# Antibody Fv variants against a putative pterin-4-alpha-carbinolamine dehydratase from Frankiaceae

Target sequence: MPTKLDTAEVTDALAALPGWLGDADRIQLRIMVDGDEADAISAEVMRTADEMDHHPVIDRGPGTVTFTVWTHSVGGVTNLDIELARRISALLRAAGVSY

Starting Fv, numbered sequentially along each chain: VH: EVQLVESGGGLVQPGRSLRLSCTASGFTFSSYFMDWVRQAPGKGLEWVAEIWSQSKGGHTEYAESVKGRFTISRDDSKSIVYLQMNSLRTEDTALYYCTRTKLIRLKDDLKRFMDVWGKGTTVTVSS VL: DIQMTQSPSSVSASVGDRVTITCRASQSIRELLNWYQQKPGKAPKLLIYKASTLQSGVPSRFSGSGSGTDFTLTISSLQPEDFASYFCQQTYIPPWTFGGGTKVEME

This is the structural model for those sequences.
Amino acid sequence: MPTKLDTAEVTDALAALPGWLGDADRIQLRIMVDGDEADAISAEVMRTADEMDHHPVIDRGPGTVTFTVWTHSVGGVTNLDIELARRISALLRAAGVSY
Amino acid sequence: EVQLVESGGGLVQPGRSLRLSCTASGFTFSSYFMDWVRQAPGKGLEWVAEIWSQSKGGHTEYAESVKGRFTISRDDSKSIVYLQMNSLRTEDTALYYCTRTKLIRLKDDLKRFMDVWGKGTTVTVSS
Amino acid sequence: DIQMTQSPSSVSASVGDRVTITCRASQSIRELLNWYQQKPGKAPKLLIYKASTLQSGVPSRFSGSGSGTDFTLTISSLQPEDFASYFCQQTYIPPWTFGGGTKVEME
């Protein structure tokens, strides 16, 4: 069962997650992609989420995609969220997407 | 024809530096990611470094074994990728290949592979 | 880092033999695995990408299969030009690690 991280724990985890911002309630990464690239990246992230059985909220804006991650059952950020963020960042590097 | 030609290898003592060059021709160099891969004598392949195209931000990635000592860079006007190797160690002895990395992003499909390789340039680090 | 373990390290075979080479990842890489062939004294050449897709110009006797952690390269009927070393590479997340290689040599 995942345990909610406190503020200090999330701050420490974010230090190792360039581009990710947030607090003990949720963490978030915004990237600058559009069109087919945004679709491809979102699909790859969702495939990873399916494998973990843990999903981000993905929001499309003008020329942007934003990933928001937290664990609903505990109302905040857990180690599952930190791991999903880590995997999203790795997928972005694999896809050649700046963040 | 698509071609990658490495140069700059040689025999050097531990602690010294070398700069490798890879000259590309026959394709739009500025659009591609470029990598260095090395192969120690009688051994397998080891990925060393990658530089993204400038249009994707020009970011660099390094294997842990070379991080802090090696620097990859590119000059798109000359179609050359460089590997600056500082503080060389005997375990850096290898044949160094330059590679072109193809990255394909189609809707829900992502593919990444090294489709063109140079012949390599030999670096020997020995006292 | 994702570790890629190839087996066997070498295999002795004759022309016409079926040769199977395996590659195992230390964690799931889905189907994001490439195979390269390296003939003696030559640079590597891409054979297969994304586990099972043959690169243009690669003979149909080569095939790849697998997903997750376990992958196989098969040569259905070995030809004289297939005596070479074969390397897998994962492309799921950096660093882009290679397997240790498998040398296919004449019996």

All structures and changes in binding described here are predictions, not measurements.

## The CDR loops facing the target's helices and tail

Round 1 makes VH G57S + VL Y92F, and computed binding goes up. In CDR-H2, the glycine only grazes target S98, whereas serine forms a hydrogen bond with it. In CDR-L3, phenylalanine lies against target L91 as tyrosine does, but without a hydroxyl. Elsewhere, VH K107 loses its backbone hydrogen bond with target A40, and VH L110 its packing on target E44. Either the new hydrogen bond or the less polar ring could account for the gain. Both substitutions enter the parent sequence, the best design so far, on which the next round builds.

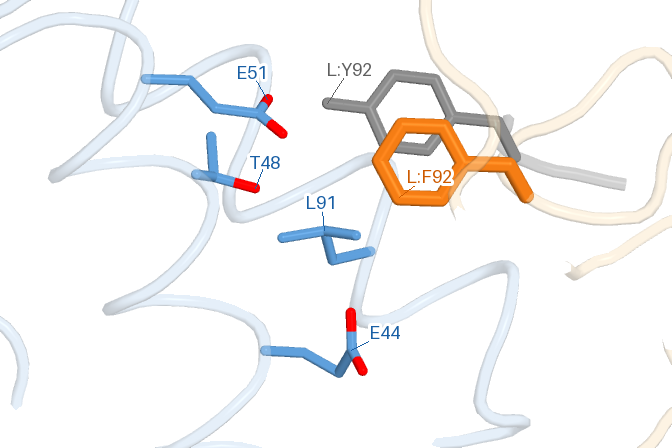
VL Y92F, with the old side chain in gray, the new one in orange, and target E44, T48, E51 and L91 in blue. In every panel, a dashed line is a polar contact in that particular model; the text goes by what most predictions agree on, which may be fewer bonds.

Round 2, VH D108Y + VL P94D, leaves predicted binding about the same. The tyrosine packs against target A43, where the original aspartate makes only glancing contact. VL D94 forms a salt bridge with target R93 but gives up the proline's contact with target A94. VL E31 gains a salt bridge with target R47, while packing is lost between VH R105 and target E37 and between VL F92 and target L91. Gains and losses may cancel, and the parent sequence stands.

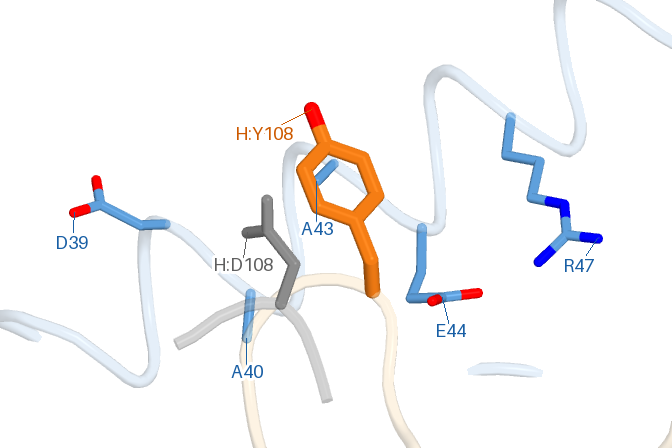
VH D108Y beside target D39, A40, A43, E44 and R47.

In round 3, VL R30L is predicted to strengthen binding. This CDR-L1 arginine forms salt bridges with target E44 and E51 and a hydrogen bond with target T48, but it also presses against the like-charged target R47. Leucine instead packs against target T48 and E51. CDR-H3 adjusts too: VH L106 meets target D36, VH D108 gains a backbone hydrogen bond with target R47, and VH D109 comes near the like-charged target E44. Relief of the arginine repulsion and the new packing plausibly outweigh the salt bridges, which are often worth little when exposed to water. VL L30 is carried forward.

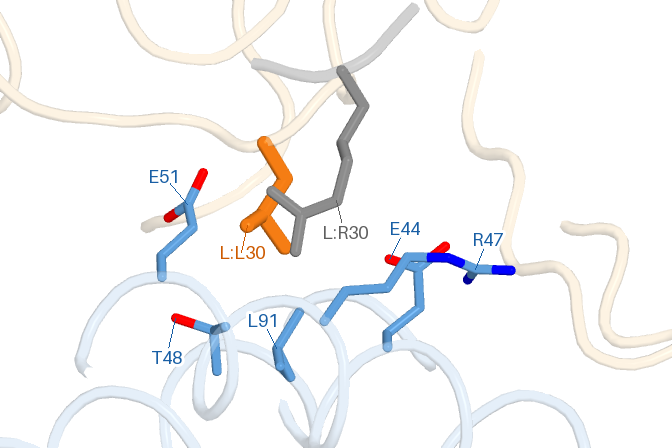
VL R30L among target E44, R47, T48, E51 and L91.

## The target's C-terminal helix and the loop beyond it

With VH W52L + VH K56N, the round 4 variant is expected to be a much weaker binder. In the parent sequence, VH W52 spreads across target R93, G96 and V97, and VH K56 makes a salt bridge with target E37. The variant cannot be placed reliably on the target, so its contacts are unknown. Taking both a broad ring and a complementary charge from CDR-H2 is a likely cause, though this round cannot apportion the loss. Neither substitution is kept.

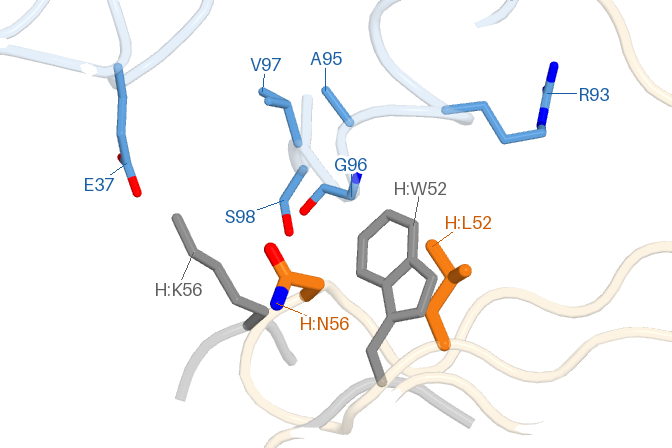
VH W52L + VH K56N with target E37, R93 and A95 through S98.

Round 5 tries VH D108W + VL P94W, and computed binding goes down sharply. VH D108 ordinarily rests on target A43 and has a backbone hydrogen bond with target R47, while VL P94 sits against target R93. No dependable bound arrangement emerges for the variant, which is set aside. Tyrosine and aspartate at these same positions are tolerated in round 2, on an earlier parent sequence, so the bulk of one or both tryptophans may be the problem.

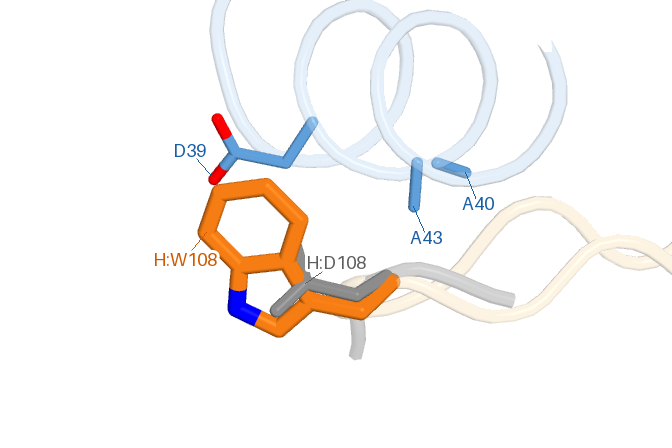
VH D108W near target D39, A40 and A43.

The round 6 variant, VH R112K, is predicted to bind worse. This CDR-H3 arginine hydrogen-bonds to the backbone of target R93 and A94 and packs against the alanine. Lysine hardly reaches either, and VH L106 also leaves target D36. Since the charge is unchanged, the position seems to need the guanidinium group, whose spread of donors suits the carbonyls exposed at the end of a helix. The arginine stays.

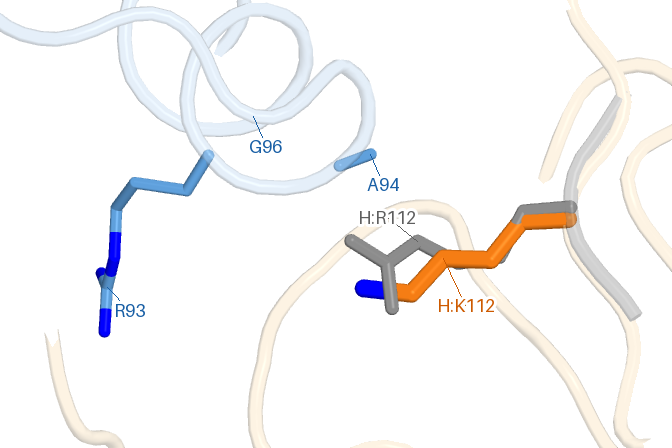
VH R112K next to target R93, A94 and G96.

Round 7 combines VH R105I + VL F92Y and is predicted to weaken binding. VH R105 forms a salt bridge with target E37, donates a hydrogen bond to the backbone of target A95, and packs against both. Isoleucine retains only the packing on target E37. The restored VL tyrosine keeps target L91 and hydrogen-bonds to target T48, but lacks the phenylalanine's contacts with target R87 and A90. VH L106 also loses target D36, and VL L30 loses target T48. The missing polar contacts of the arginine are a reasonable suspect, but either substitution could contribute, and both are dropped.

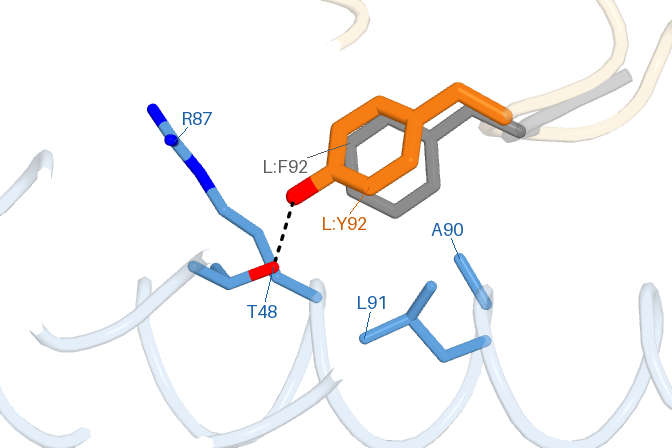
VL F92Y with target T48, R87, A90 and L91.

In round 8, VH R105I + VL F92W sends computed binding far down. The model finds no trustworthy placement for this variant, and the parent sequence is unchanged. The VH substitution is the same as in round 7, so the steeper fall points to tryptophan being less suitable than tyrosine at VL 92, at least alongside VH I105. The site that phenylalanine occupies against target R87, A90 and L91 may be too small for a fused ring.

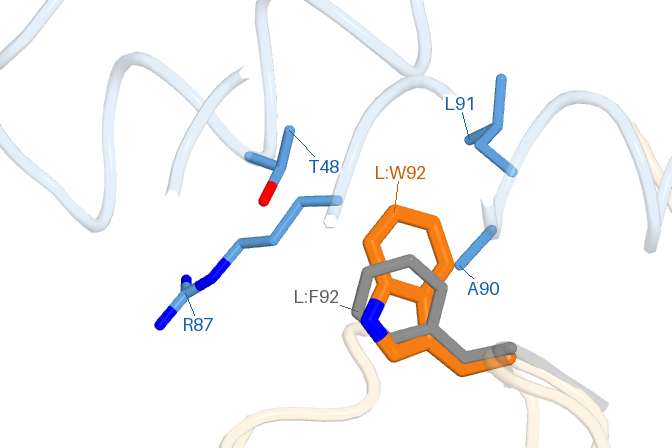
VL F92W with target T48, R87, A90 and L91.

Round 9 introduces VL F92L + VL P94A, and the result is expected to be a weaker binder. Leucine still reaches target L91 but not target R87 or A90. Alanine makes no lasting contact where proline leans on target R93, although VH E61 gains packing on that arginine. Both smaller side chains cover less of the helix, and removing proline may also loosen CDR-L3. Their effects cannot be separated, and neither is retained.

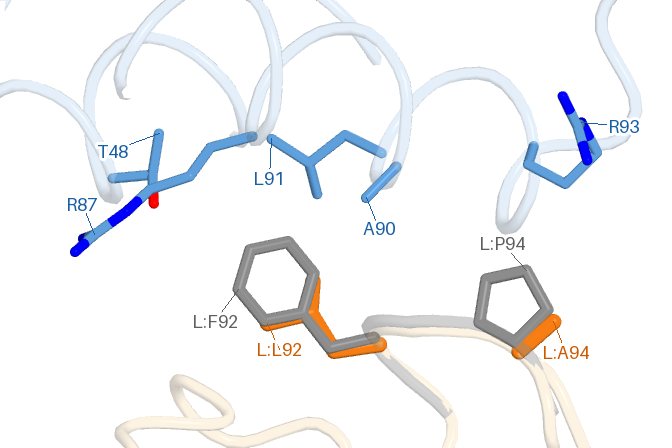
VL F92L + VL P94A facing target T48, R87, A90, L91 and R93.

Round 10 makes VH W52L alone, which is predicted to weaken binding greatly. As in round 4, there is no credible model of the complex, so this substitution is enough for a large loss even with VH K56 present. Leucine probably cannot replace the flat indole surface that covers target R93, G96 and V97, where the glycine lets a ring come close to the backbone. The tryptophan remains.

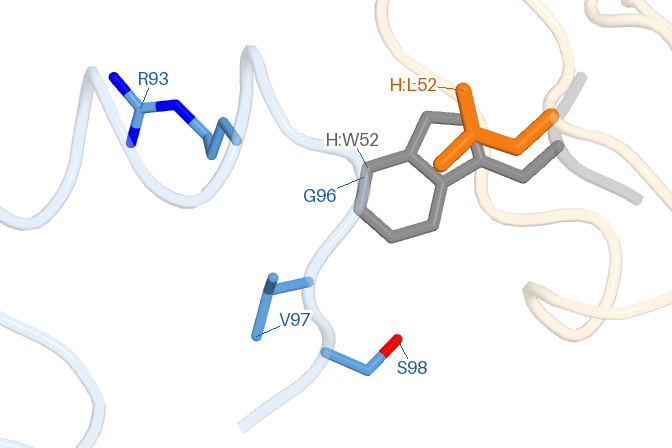
VH W52L beside target R93, G96, V97 and S98.

## Around target A90 and A94

Computed binding goes up in round 11, with VL I93M. Both side chains pack against target A90, so the contacts do not explain the difference. The flexible, unbranched methionine may simply settle more comfortably over the small alanine. VL M93 joins the parent sequence.

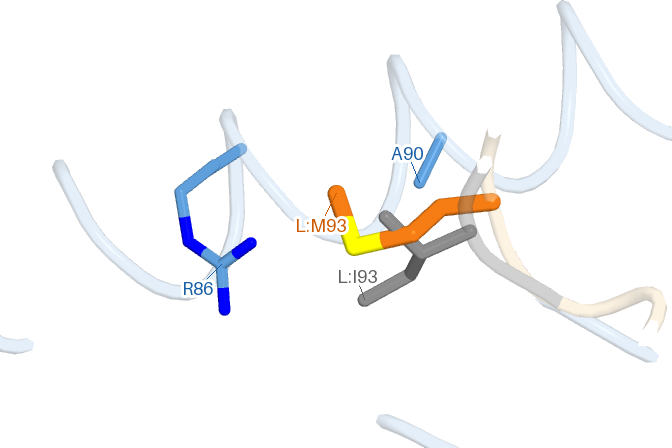
VL I93M near target R86 and A90.

Round 12 tests VH R112Y, and the variant is predicted to bind far worse. It has no well-defined position on the target to compare with the arginine's hold on the backbone of target R93 and A94. A rigid, neutral phenol is unlikely to reproduce those hydrogen bonds and may crowd the helix end. Together with the lysine result, this suggests that both the shape and the donors of arginine matter, and it is kept.

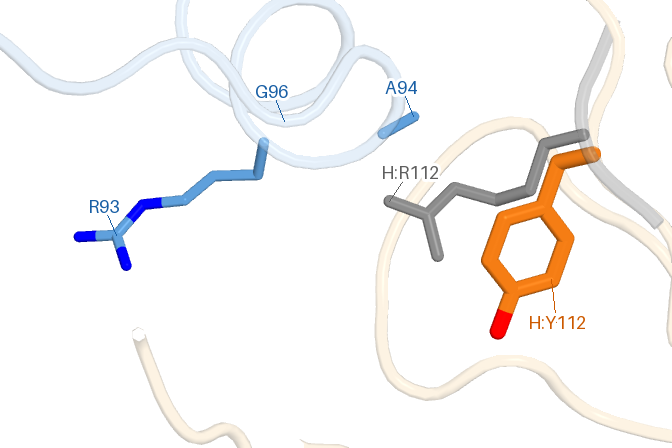
VH R112Y next to target R93, A94 and G96.

In round 13, VH L106R + VL W96L is expected to give a much weaker binder. The new VH arginine packs on target D36 as leucine does, without forming a salt bridge. In CDR-L3, the tryptophan's contact with target A94 disappears, and leucine finds no stable partner. That loss makes VL W96L the likelier cause, but neither substitution is tested alone. The pair is discarded.

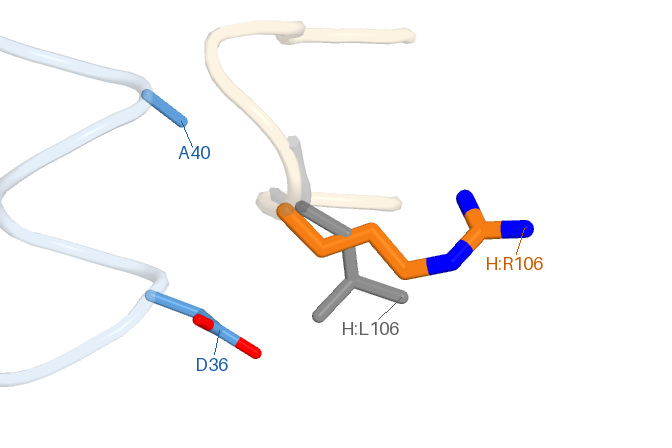
VH L106R with target D36 and A40.

## Around target E44 and the base of CDR-L3

Round 14, VL K50G, brings computed binding down steeply. This CDR-L2 lysine forms a salt bridge with target E44 despite lying near target R47, whereas glycine has no persistent contact. CDR-H3 shifts as well: VH L110 loses its backbone hydrogen bond with target E44 and its packing on target A94. VH K107 regains its backbone bond with target A40, VL W96 reaches target R93, and VH D109 is no longer close to target E44, but these changes do not compensate. The lysine may both pair with the glutamate and help position CDR-H3, and it stays.

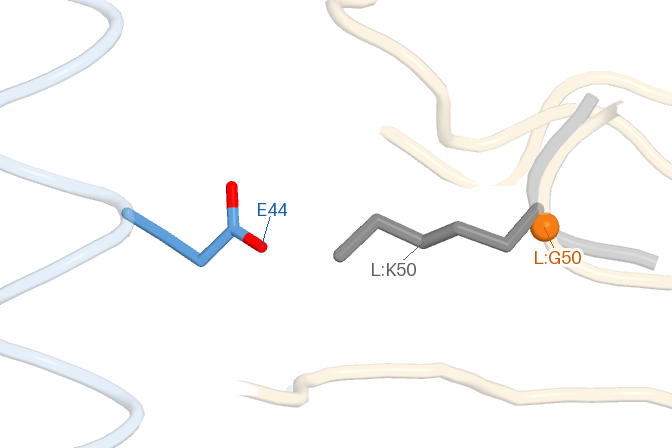
VL K50G opposite target E44.

With VL T91V, the round 15 variant is predicted to bind better. Threonine and valine each only brush target A94, so direct contacts offer no explanation. Exchanging a hydroxyl for a methyl at nearly constant size might improve packing within the antibody around CDR-L3. The valine is carried forward.

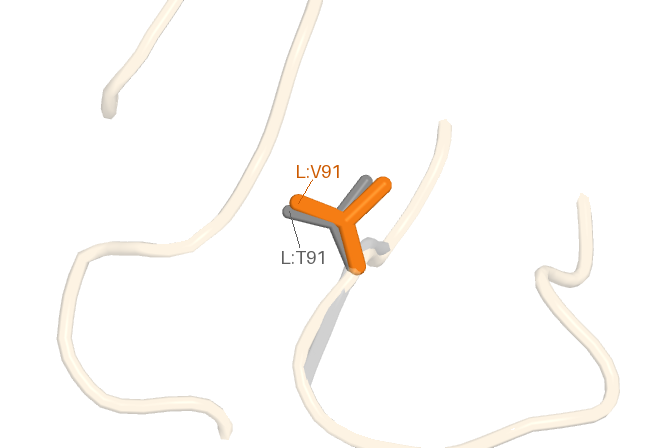
VL T91V, with no target residue near enough to be shown.

Round 16 makes VH D109Y, which is predicted to weaken binding. The aspartate lies close to the like-charged target E44, and tyrosine removes that pairing but only skims target A40 and E44. Packing is lost between VH L106 and target D36, VH D108 and target A43, and VL L30 and target E51. VH K107 recovers its backbone bond with target A40, while another acid, VL E31, approaches target E44. The aspartate may support a loop arrangement worth more than the repulsion costs, and it is retained.

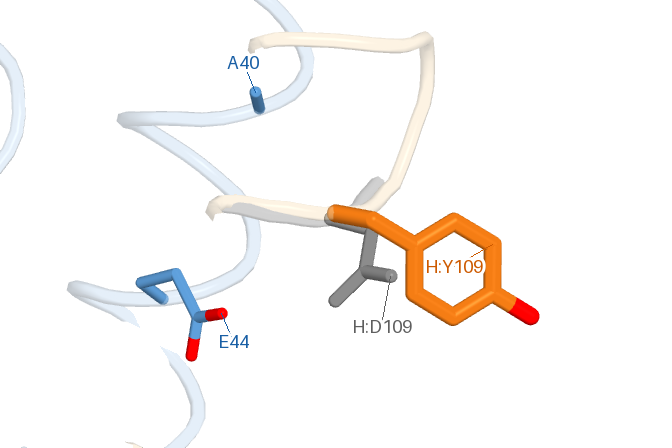
VH D109Y beside target A40 and E44.

## The whole interface

The best design is the round 15 variant, carrying VH G57S + VL R30L + VL T91V + VL Y92F + VL I93M. It is expected to be a far stronger binder than the starting Fv, and its interface is modelled with confidence, although the hydrogen bond from VH S57 to target S98 is not among its final contacts.

Final sequence: VH: EVQLVESGGGLVQPGRSLRLSCTASGFTFSSYFMDWVRQAPGKGLEWVAEIWSQSKSGHTEYAESVKGRFTISRDDSKSIVYLQMNSLRTEDTALYYCTRTKLIRLKDDLKRFMDVWGKGTTVTVSS VL: DIQMTQSPSSVSASVGDRVTITCRASQSILELLNWYQQKPGKAPKLLIYKASTLQSGVPSRFSGSGSGTDFTLTISSLQPEDFASYFCQQVFMPPWTFGGGTKVEME

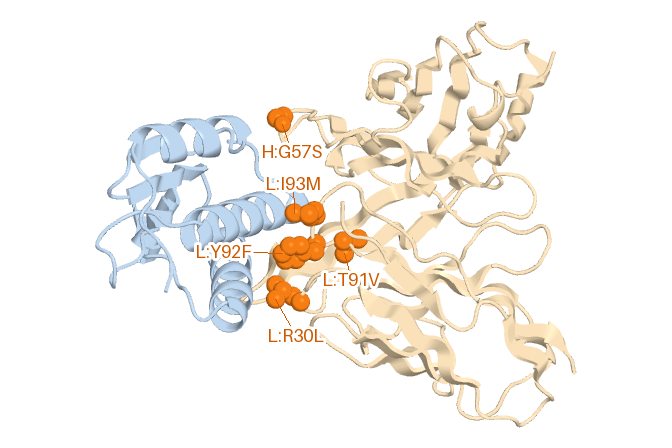
The final complex, with the target in pale blue, the binder in pale orange, and side chains that differ from the start as orange spheres.

The predictions favor a binder that grips the end of the target's C-terminal helix and the following loop. The clearest requirements are a broad aromatic ring at VH W52, over target R93 and G96 through S98, and arginine at VH 112, bonded to the backbone of target R93 and A94. Along the helix, they favor nonpolar CDR-L3 side chains: valine at VL 91, methionine at VL 93 and, on the evidence of paired substitutions only, VL F92 and W96. VL P94 fits against target R93, though aspartate is tolerated in one pairing.

On the charged part of the target, the predictions favor lysine at VL 50 for target E44, but leucine over arginine at VL 30, beside target R47. Salt bridges from VH K56 and R105 to target E37, and from framework VH E61 to target R93, persist in the final model, though none is tested in isolation.

The predictions argue against shrinking the aromatic contacts, replacing VH R112 even with lysine, and stripping the side chain from VL 50. Variants that add tryptophan at VL 92, or at VL 94 and VH 108 together, also fare badly. Nor is a nearby like charge reason enough to replace a residue: computed binding goes up with VL R30L, but down with VL K50G and VH D109Y.